User: How does an antibody grip a surface where exposed hydrophobic side chains lie among charged groups and a histidine? It has to cover the greasy parts without leaving buried polar groups unpaired. The target is a MoaD/ThiS family protein from Euryarchaeota.

Target sequence: MLSQFFHLSEEDKIKIKVKLSAYYREIVGKKELNMELKEKITVNELMKMLVAEYPKLSEFTDYTMILLNHVYSDGTELIEDGDEIALFPPLDGG

Starting antibody Fv: VH: QVQLVQSGAEVKKPGSSVKVSCKASGYTSTYVFINWVRQAPGQGLEWMGEILPGEDMDYYNEKFKAKATITADKSTSTAYMELSSLRSEDTAVYYCARSSPLDPSDGVYWGQGTTVTVSS VL: DIQMTQSPSSLSASVGDRVTITCRASQDVKNRVNWYQQKPGKAPKLLIYYANNLQSGVPSRFSGSGSGTDFTFTISSLQPEDIATYFCQQQRYTPYTFGGGTKVEIK

A model of the two together, with the target as the first chain:
């Protein structure tokens, strides 16, 4: 491989924002995370990565409301470059 | 029969501020975005930002981030947008609009608009 | 920011004519495009969501198609009450952006 450049890495980079509310902020210590992914993964796989980094999140994963680009996600969607994810506790019903 | 009712028209002097309200009524989902959109006289529509009430989550168009502050009070089903340091080019109709992140078929409901006129 | 280039800016057609309006996004927005009708002095009204879904209560003469970057809005048989300005909007990535609008008039 020539030293001068390998352009495949730009198309492989996936940059996302994860916004956090309520106790997710307290566990992570931030209102949002800017993350760079090596490959496309599902929303469920992202949640596993977050739990690996912040183990206390595992107490809440079954109760987490997830939005992908401001629309509800069941976790099966592939994450693409520029996507925004939001994590919330469940609805209170009003 | 979701309805969004906005506060009334305002006439303001340059340098002042204004706070527009947007109250939801009728049966609604508790999980909605309230969007703010402006329309200057004779011009198109510009999205200013949105808020998910009760979650302290807001999203701004960077163009308006220094001009507008979007807030909400979930207990009263009311969203607010405050415009600061008003200038004549802030003269526009300001709309709120409600959308559901849970079900796109619920539609998008718009308030009637609030005319803000900035004149000396 | 994603630019939505809408064309034409205005058109004039007869009652019963088929009317076609297009929007082109500067980036892939998948199917996250809405179409709105706005009459003078009124708030916009949603007609089509997610590129091709007719909103409840909207007449079936309105339709939309497309995905990715190229989107089309059609009125199959223009009626007098369809005099309005029509806007596309993408909602894939913030800031959500609108097309410049198409003013539709009756000859």
């Amino acid at each position: 491989m020539l030293s001068q450049f390998f352009h495949l890495s730009e198309e492989d980079k996936i940059k996302i924002k994860v916004k956090l509310s309520a106790y997710y902020r307290e566990i992570v210590g931030k209102k949002e995370l800017n993350m760079e992914l090596k490959e496309k993964i599902t929303v469920n796989e992202l949640m596993k990565m977050l739990v690996a980094e912040y183990p206390k999140l595992s107490e809440f994963t079954d109760y987490t409301m997830i939005l992908l680009n401001h629309v509800y996600s069941d976790g099966t969607e592939l994450i693409e470059d520029g996507d925004e994810i939001a994590l919330f506790p469940p609805l209170d019903g009003g | 029969q979701v309805q969004l009712v906005q506060s009334g028209a305002e006439v303001k002097k340059p340098g002042s501020s204004v706070k527009v309200s947007c109250k939801a009524s009728g049966y609604t989902s508790t999980y909605v975005f309230i969007n703010w959109v402006r329309q200057a006289p004779g011009q198109g529509l510009e999205w200013m930002g949105e808020i998910l009430p009760g979650e302290d989550m807001d999203y701004y168009n960077e163009k308006f981030k220094a001009k507008a502050t979007i807030t909400a009070d979930k207990s009263t089903s009311t969203a607010y947008m405050e415009l600061s340091s008003l200038r004549s080019e802030d003269t526009a109709v300001y709309y709120c609009a409600r959308s559901s992140p849970l079900d796109p078929s619920d539609g998008v409901y718009w308030g009637q608009g609030t005319t803000v006129t900035v004149s000396s | 920011d994603i630019q939505m280039t809408q064309s034409p800016s205005s058109l004039s057609a007869s009652v019963g004519d088929r009317v076609t309006i297009t929007c082109r996004a500067s980036q892939d927005v998948k199917n996250r495009v809405n179409w709105y009708q706005q009459k003078p002095g009124k708030a916009p009204k949603l007609l089509i969501y997610y590129a091709n879904n007719l909103q409840s209560g909207v007449p079936s003469r309105f339709s939309g198609s497309g995905s990715g970057t190229d989107f089309t809005f059609t009125i199959s048989s223009l009626q007098p009450e369809d005099i309005a300005t029509y806007f596309c909007q993408q909602q894939r990535y913030t800031p959500y952006t609108f097309g410049g609008g198409t003013k539709v008039e009756i000859k």

Advisor: Nothing here has been made or tested; structures and binding effects alike are predictions. Numbering is sequential along each chain, not an antibody scheme. Binder residues carry VH or VL, and all others are the target's.

User: VL Tyr50, in CDR-L2, only grazes target Val71. Characterise the binding outcome of VL Tyr50Asp.

Advisor: Predicted binding is about unchanged, so the starting design remains the current lead. The aspartate finds no steady partner, while VL Arg32 loses its hydrogen bond to Asn69 and VL Arg92 its salt bridge to Glu80. The ring appears to contribute little.

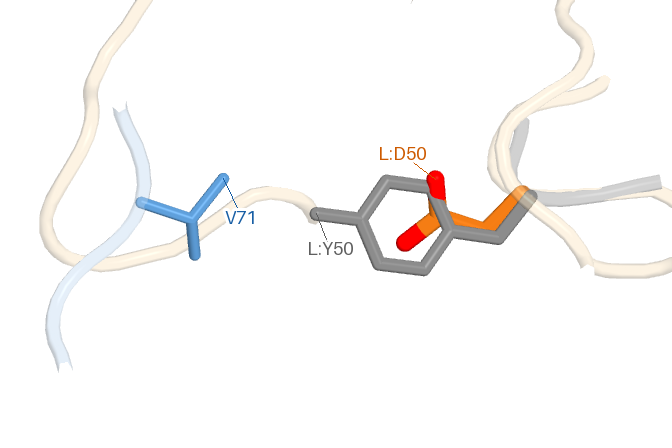
VL Tyr50Asp is shown with target Val71, the old side chain in gray, the new in orange and the target in blue. Dashes in these pictures mark polar contacts in a single prediction; the text follows the consensus of the predictions, so the two can differ.

User: VH Asp56 in CDR-H2 has a backbone hydrogen bond with target Arg25, and VL Arg32 in CDR-L1 bonds to the backbone of Asn69. With VH Asp56Phe + VL Arg32Gln, does the binder hold on any differently?

Advisor: Yes, it is predicted to lose hold. Both bonds survive and some packing appears elsewhere, but VH Glu55 lets go of Ser21 and Phe88, and VH Pro101 loses its bond to Tyr72. These indirect losses may be the cost, though neither replacement can be singled out.

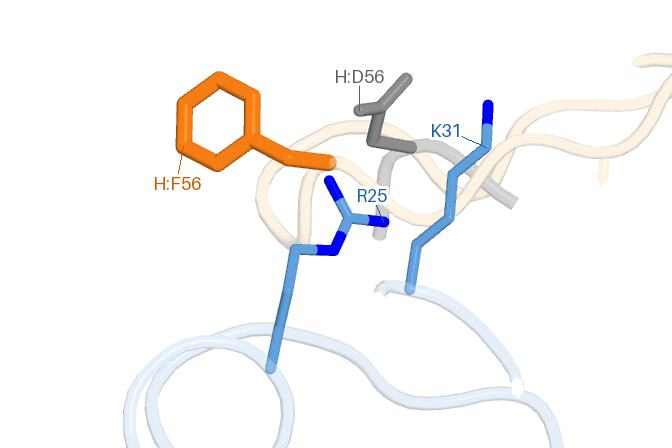
VH Asp56Phe is shown with target Arg25 and Lys31.

User: VH Leu102 in CDR-H3 rests against target Met65 and Tyr72, and VL Tyr93 in CDR-L3 against Gly82. Does VH Leu102Ile + VL Tyr93Glu give the target a stronger partner than the current lead?

Advisor: No, a far weaker one is predicted. The isoleucine keeps only Met65, the glutamate has no lasting contact, and VL Arg92 parts from Glu80. Lost packing, or a new negative charge near an acidic target loop, could be responsible.

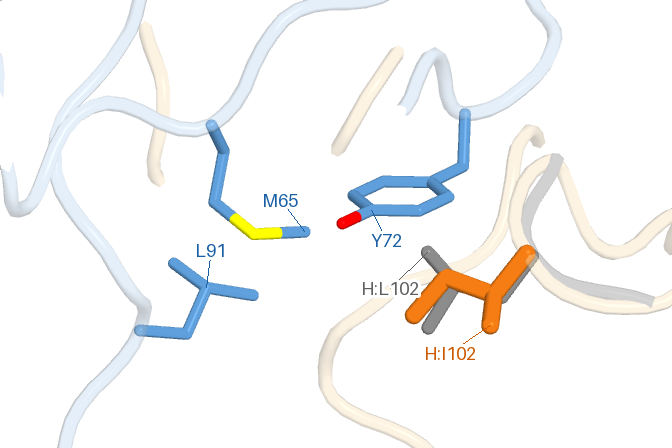
VH Leu102Ile is shown with target Met65, Tyr72 and Leu91.

User: VH Phe33 in CDR-H1 lies against target Leu67 and His70. Quick check on VH Phe33Val: gain, loss, or wash?

Advisor: A large predicted loss, with no reliable bound arrangement. Valine is hydrophobic too, but probably too short to span both residues as the ring does.

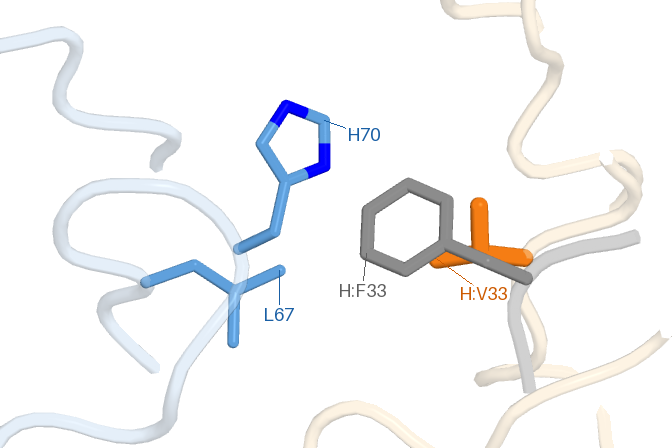
VH Phe33Val is shown with target Leu67 and His70.

User: VH Tyr59 in CDR-H2 touches target Lys19, His70 and Glu84, and VL Thr94 in CDR-L3 hydrogen-bonds to Glu84. Characterise the outcome of VH Tyr59Gln + VL Thr94Leu.

Advisor: Predicted binding is severely impaired, and the complex is too uncertain to read contacts from. The pair removes both a broad ring and a hydrogen-bond donor beside Glu84, and either could matter.

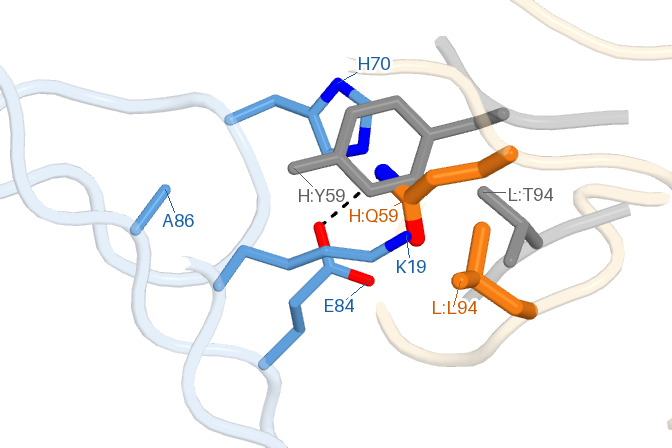
VH Tyr59Gln + VL Thr94Leu is shown with target Lys19, His70, Glu84 and Ala86.

User: VH Glu50 in CDR-H2 hydrogen-bonds to target His70. If we swap in VH Glu50Gly, does the hold change?

Advisor: Yes, the modelled hold is far weaker, and the binder finds no dependable placement. Removing the carboxylate plausibly deprives the histidine of a partner and leaves a cavity.

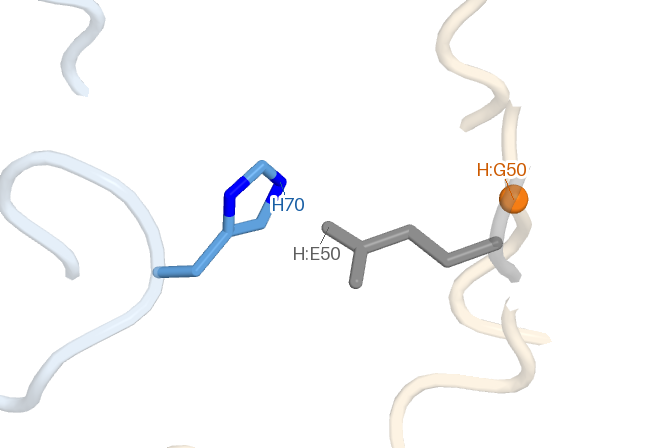
VH Glu50Gly is shown with target His70.

User: Neither VH Gly54 in CDR-H2 nor VL Gln91 in CDR-L3 touches the target steadily. Does VH Gly54Val + VL Gln91Asn make a stronger partner?

Advisor: Yes, a stronger one is predicted, and this design becomes the current lead. The valine has no consistent contact, the asparagine just brushes Asn69, and VL Arg92 loses its salt bridge to Glu80. These contacts do not explain the gain.

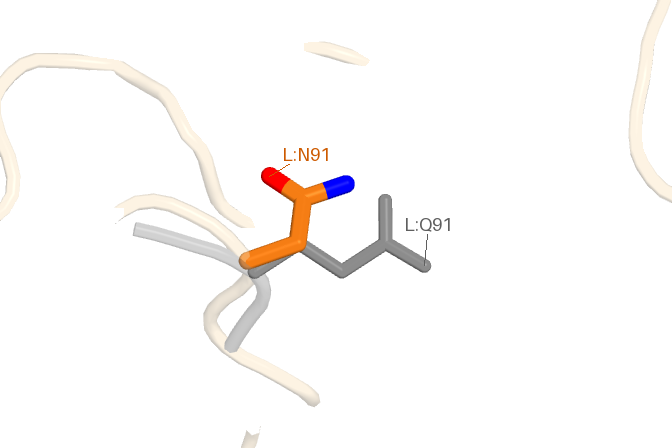
VL Gln91Asn is shown with no target residue close enough to draw.

User: VH Met57 in CDR-H2 lies across target strand residues Lys19, Leu20, Ser21 and Phe88. VH Met57Ile: gain, loss, or wash?

Advisor: A predicted gain, carried into the current lead. Isoleucine keeps all those contacts except Leu20. Being branched and less flexible than methionine, it may give up less freedom on binding.

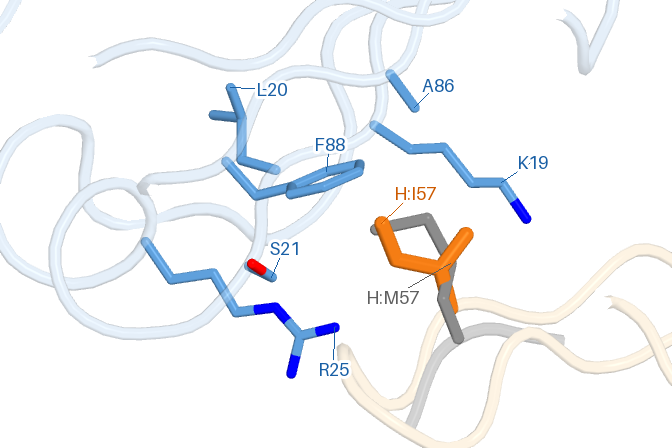
VH Met57Ile is shown with target residues including Lys19, Leu20, Ser21 and Phe88.

User: VH Asp56 has its backbone bond with target Arg25, and VH Tyr59 covers Lys19, His70 and Glu84. Characterise the outcome of VH Asp56Glu + VH Tyr59Arg.

Advisor: Computed binding is greatly impaired, with no trustworthy docking. Arginine may be a poor substitute for a ring beside positively charged Lys19, but its effect is not isolated.

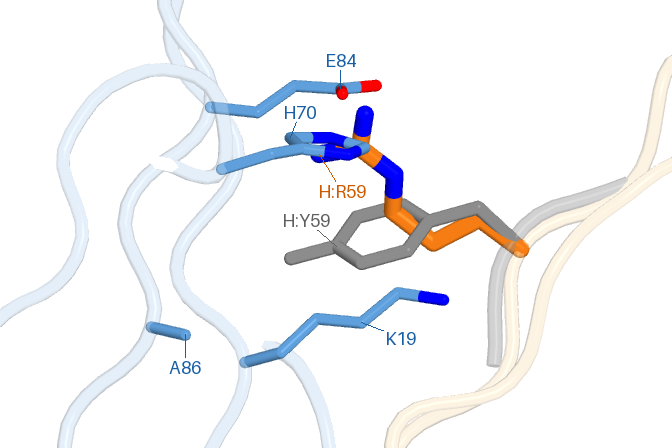
VH Tyr59Arg is laid onto the earlier design's pose, with target Lys19, His70, Glu84 and Ala86.

User: VH Pro101 in CDR-H3 touches target Leu67 and bonds backbone to backbone with Tyr72. Does VH Pro101Val hold on any differently?

Advisor: Not really; the predicted hold is much as before, so proline stays. Valine preserves both interactions, suggesting that a compact nonpolar side chain suffices without proline's ring.

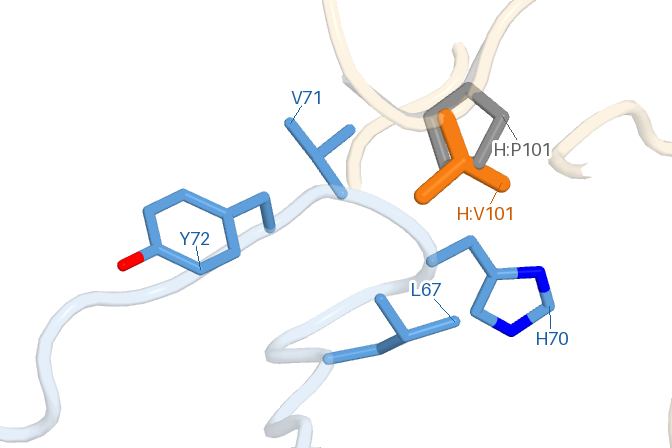
VH Pro101Val is shown with target Leu67, His70, Val71 and Tyr72.

User: VH Leu52 in CDR-H2 sits against target Phe88. Does VH Leu52Tyr give a stronger partner than the current lead?

Advisor: No, a weaker one is expected. Tyrosine still meets Phe88, while VH Glu55 gains Pro89 and VH Leu102 gains Met65 and Leu91. The contacts leave the loss unexplained, though the larger, more polar ring may fit this hydrophobic patch less well.

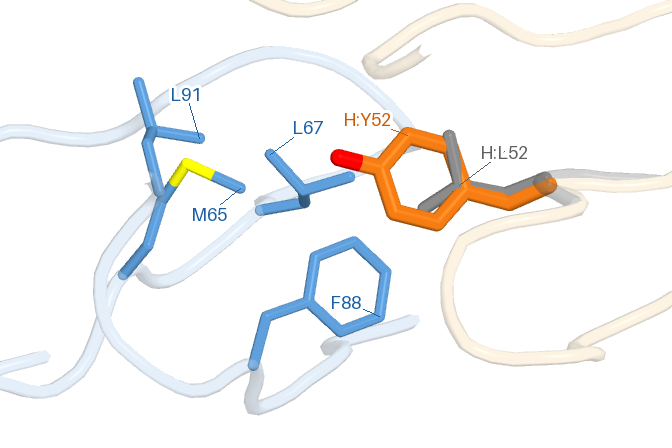
VH Leu52Tyr is shown with target Met65, Leu67, Phe88 and Leu91.

User: VL Thr94 both hydrogen-bonds to target Glu84 and nestles against it. VL Thr94Gly: gain, loss, or wash?

Advisor: A large computed loss. Glycine keeps no steady contact. This lone replacement suggests that threonine's hydroxyl and compact bulk matter at Glu84, although glycine may also loosen the loop.

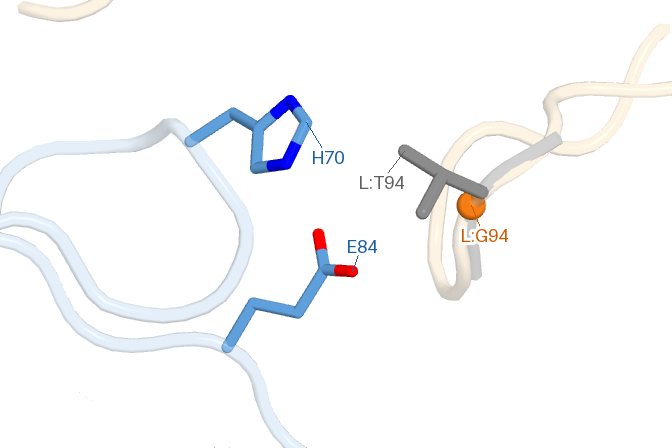
VL Thr94Gly is shown with target His70 and Glu84.

User: VH Thr30 in CDR-H1 has no stable contact in the current lead, while VL Thr94 engages target Glu84. Characterise the outcome of VH Thr30Tyr + VL Thr94Arg.

Advisor: Predicted binding is sharply impaired. The tyrosine skims Leu91, and the arginine forms a salt bridge with Glu84. However, VH Glu55 loses its bond to Ser21, VH Ile57 its packing there, and VH Tyr59 its contact with His70. The long arginine may displace its neighbours, though the tyrosine could share the blame.

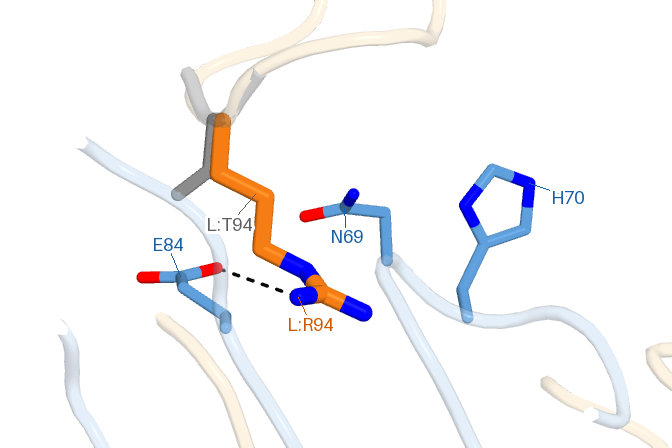
VL Thr94Arg is shown with target Asn69, His70 and Glu84.

User: VH Tyr59 spans target Lys19, His70 and Glu84, and VL Tyr93 covers Gly82. If we swap in VH Tyr59Asn + VL Tyr93Ser, is the hold different?

Advisor: Yes, it is predicted to be far weaker. The asparagine scarcely reaches Lys19, and the serine only grazes Gly82 and Glu84. VH Glu50 adds packing against His70 and VL Thr94 a backbone bond with Glu84, apparently too little to replace two rings.

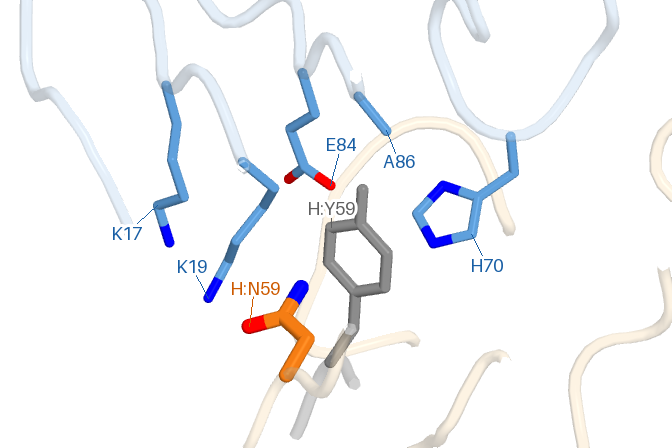
VH Tyr59Asn is shown with target residues including Lys19, His70 and Glu84.

User: Starting again from VH Asp56 at target Arg25 and VH Tyr59 at Lys19, His70 and Glu84, does VH Asp56Glu + VH Tyr59His make a stronger partner?

Advisor: No, a much weaker one in the prediction, despite new contacts elsewhere. The glutamate keeps the backbone bond, and the histidine touches Lys19 and His70 but misses Glu84. Every design lacking VH Tyr59 fares badly, which points to its larger ring, although each carries a second replacement.

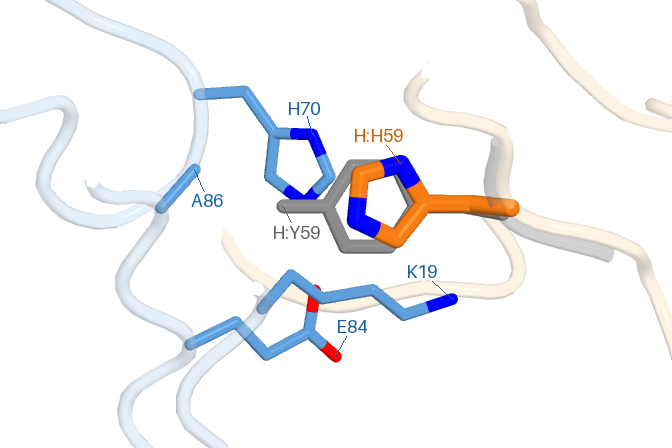
VH Tyr59His is shown with target Lys19, His70, Glu84 and Ala86.

User: VL Tyr96 in CDR-L3 leans on target His70 and hydrogen-bonds to it. VL Tyr96Val: gain, loss, or wash?

Advisor: A predicted wash, so tyrosine stays. Valine makes no steady contact, and VL Tyr93 and VL Thr94 lose packing against Gly82 and Glu84 respectively. However, VL Thr94 now hydrogen-bonds to His70 and VL Arg32 touches Val71, which may compensate.

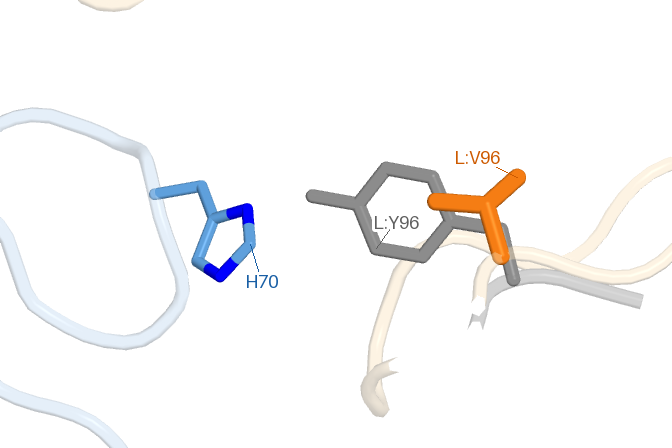
VL Tyr96Val is shown with target His70.

User: VH Thr30 lacks a steady partner, while VH Glu55 in CDR-H2 hydrogen-bonds to target Ser21 and lies against it and Phe88. Characterise the outcome of VH Thr30Ile + VH Glu55Ala.

Advisor: Predicted binding improves, and both replacements join the current lead. The isoleucine settles against Leu91. The alanine keeps Phe88 and has a backbone hydrogen bond with Ser21, while VH Ile57 leaves Phe88. Added hydrophobic contact could help, as could removing a charge beside a nonpolar ring; the two cannot be separated here.

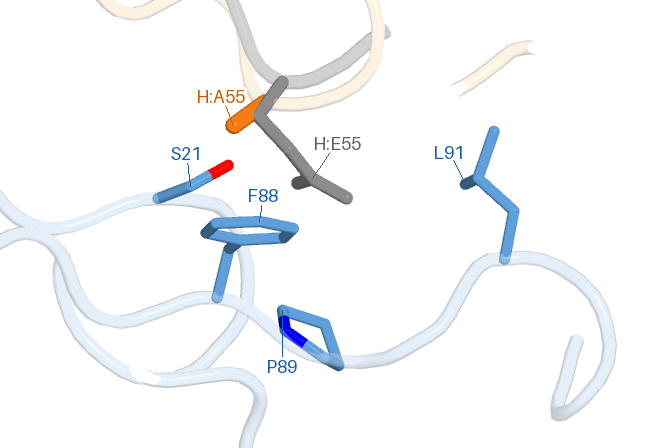
VH Glu55Ala is shown with target Ser21, Phe88, Pro89 and Leu91.

User: VH Leu52 still rests on target Phe88. With VH Leu52Ile, does the binder hold on differently?

Advisor: Yes, it is predicted to lose hold. Isoleucine leaves Phe88 and only brushes Leu67, although VH Leu102 picks up Met65 and Tyr72. Branching nearer the backbone probably denies it leucine's reach.

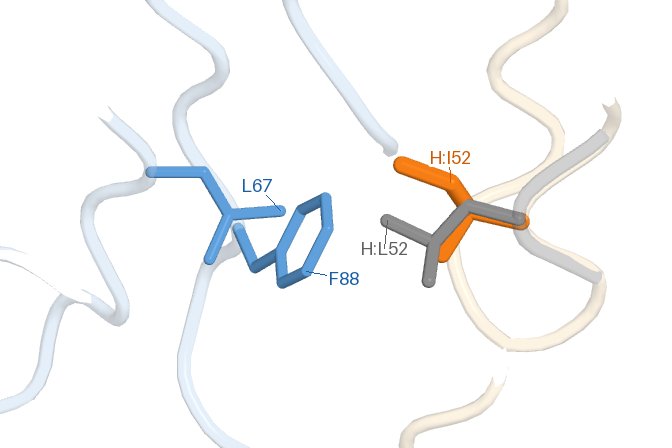
VH Leu52Ile is shown with target Leu67 and Phe88.

User: Which design comes out best overall?

Advisor: The one carrying VH Thr30Ile + VH Gly54Val + VH Glu55Ala + VH Met57Ile + VL Gln91Asn. It is predicted to bind far better than the start, with a confidently modelled interface in which VH Val54 now touches Phe88 and Leu91, and VH Asp56 forms a salt bridge with Arg25.

Final sequence: VH: QVQLVQSGAEVKKPGSSVKVSCKASGYTSIYVFINWVRQAPGQGLEWMGEILPVADIDYYNEKFKAKATITADKSTSTAYMELSSLRSEDTAVYYCARSSPLDPSDGVYWGQGTTVTVSS VL: DIQMTQSPSSLSASVGDRVTITCRASQDVKNRVNWYQQKPGKAPKLLIYYANNLQSGVPSRFSGSGSGTDFTFTISSLQPEDIATYFCQQNRYTPYTFGGGTKVEIK

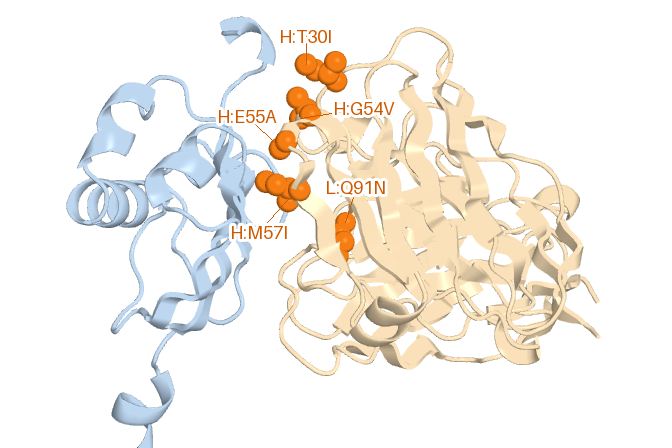
The whole final complex shows the target in pale blue, the binder in pale orange and the replaced side chains as orange spheres.

User: What does this target want from a binder?

Advisor: Around target His70 and Glu84, the predictions favor large rings at VH Phe33 and, less directly shown, VH Tyr59, with a carboxylate at VH Glu50 and a small hydroxyl-bearing side chain at VL Thr94.

Over target Phe88 and Leu91, they favor leucine's particular shape at VH Leu52, alongside nonpolar VH Ile30, VH Val54 and VH Ala55, none of those three assessed alone. Branched VH Ile57 suits the strand at Lys19 and Ser21. At the edge, VL Lys30 and VL Arg92 pair with target acids, though neither is varied.

VL Tyr50, VL Tyr96 and VH Pro101 each tolerate the one replacement tried. The predictions argue against shrinking the central side chains, putting tyrosine or isoleucine in place of VH Leu52, or assuming that an added contact or salt bridge means a better fit.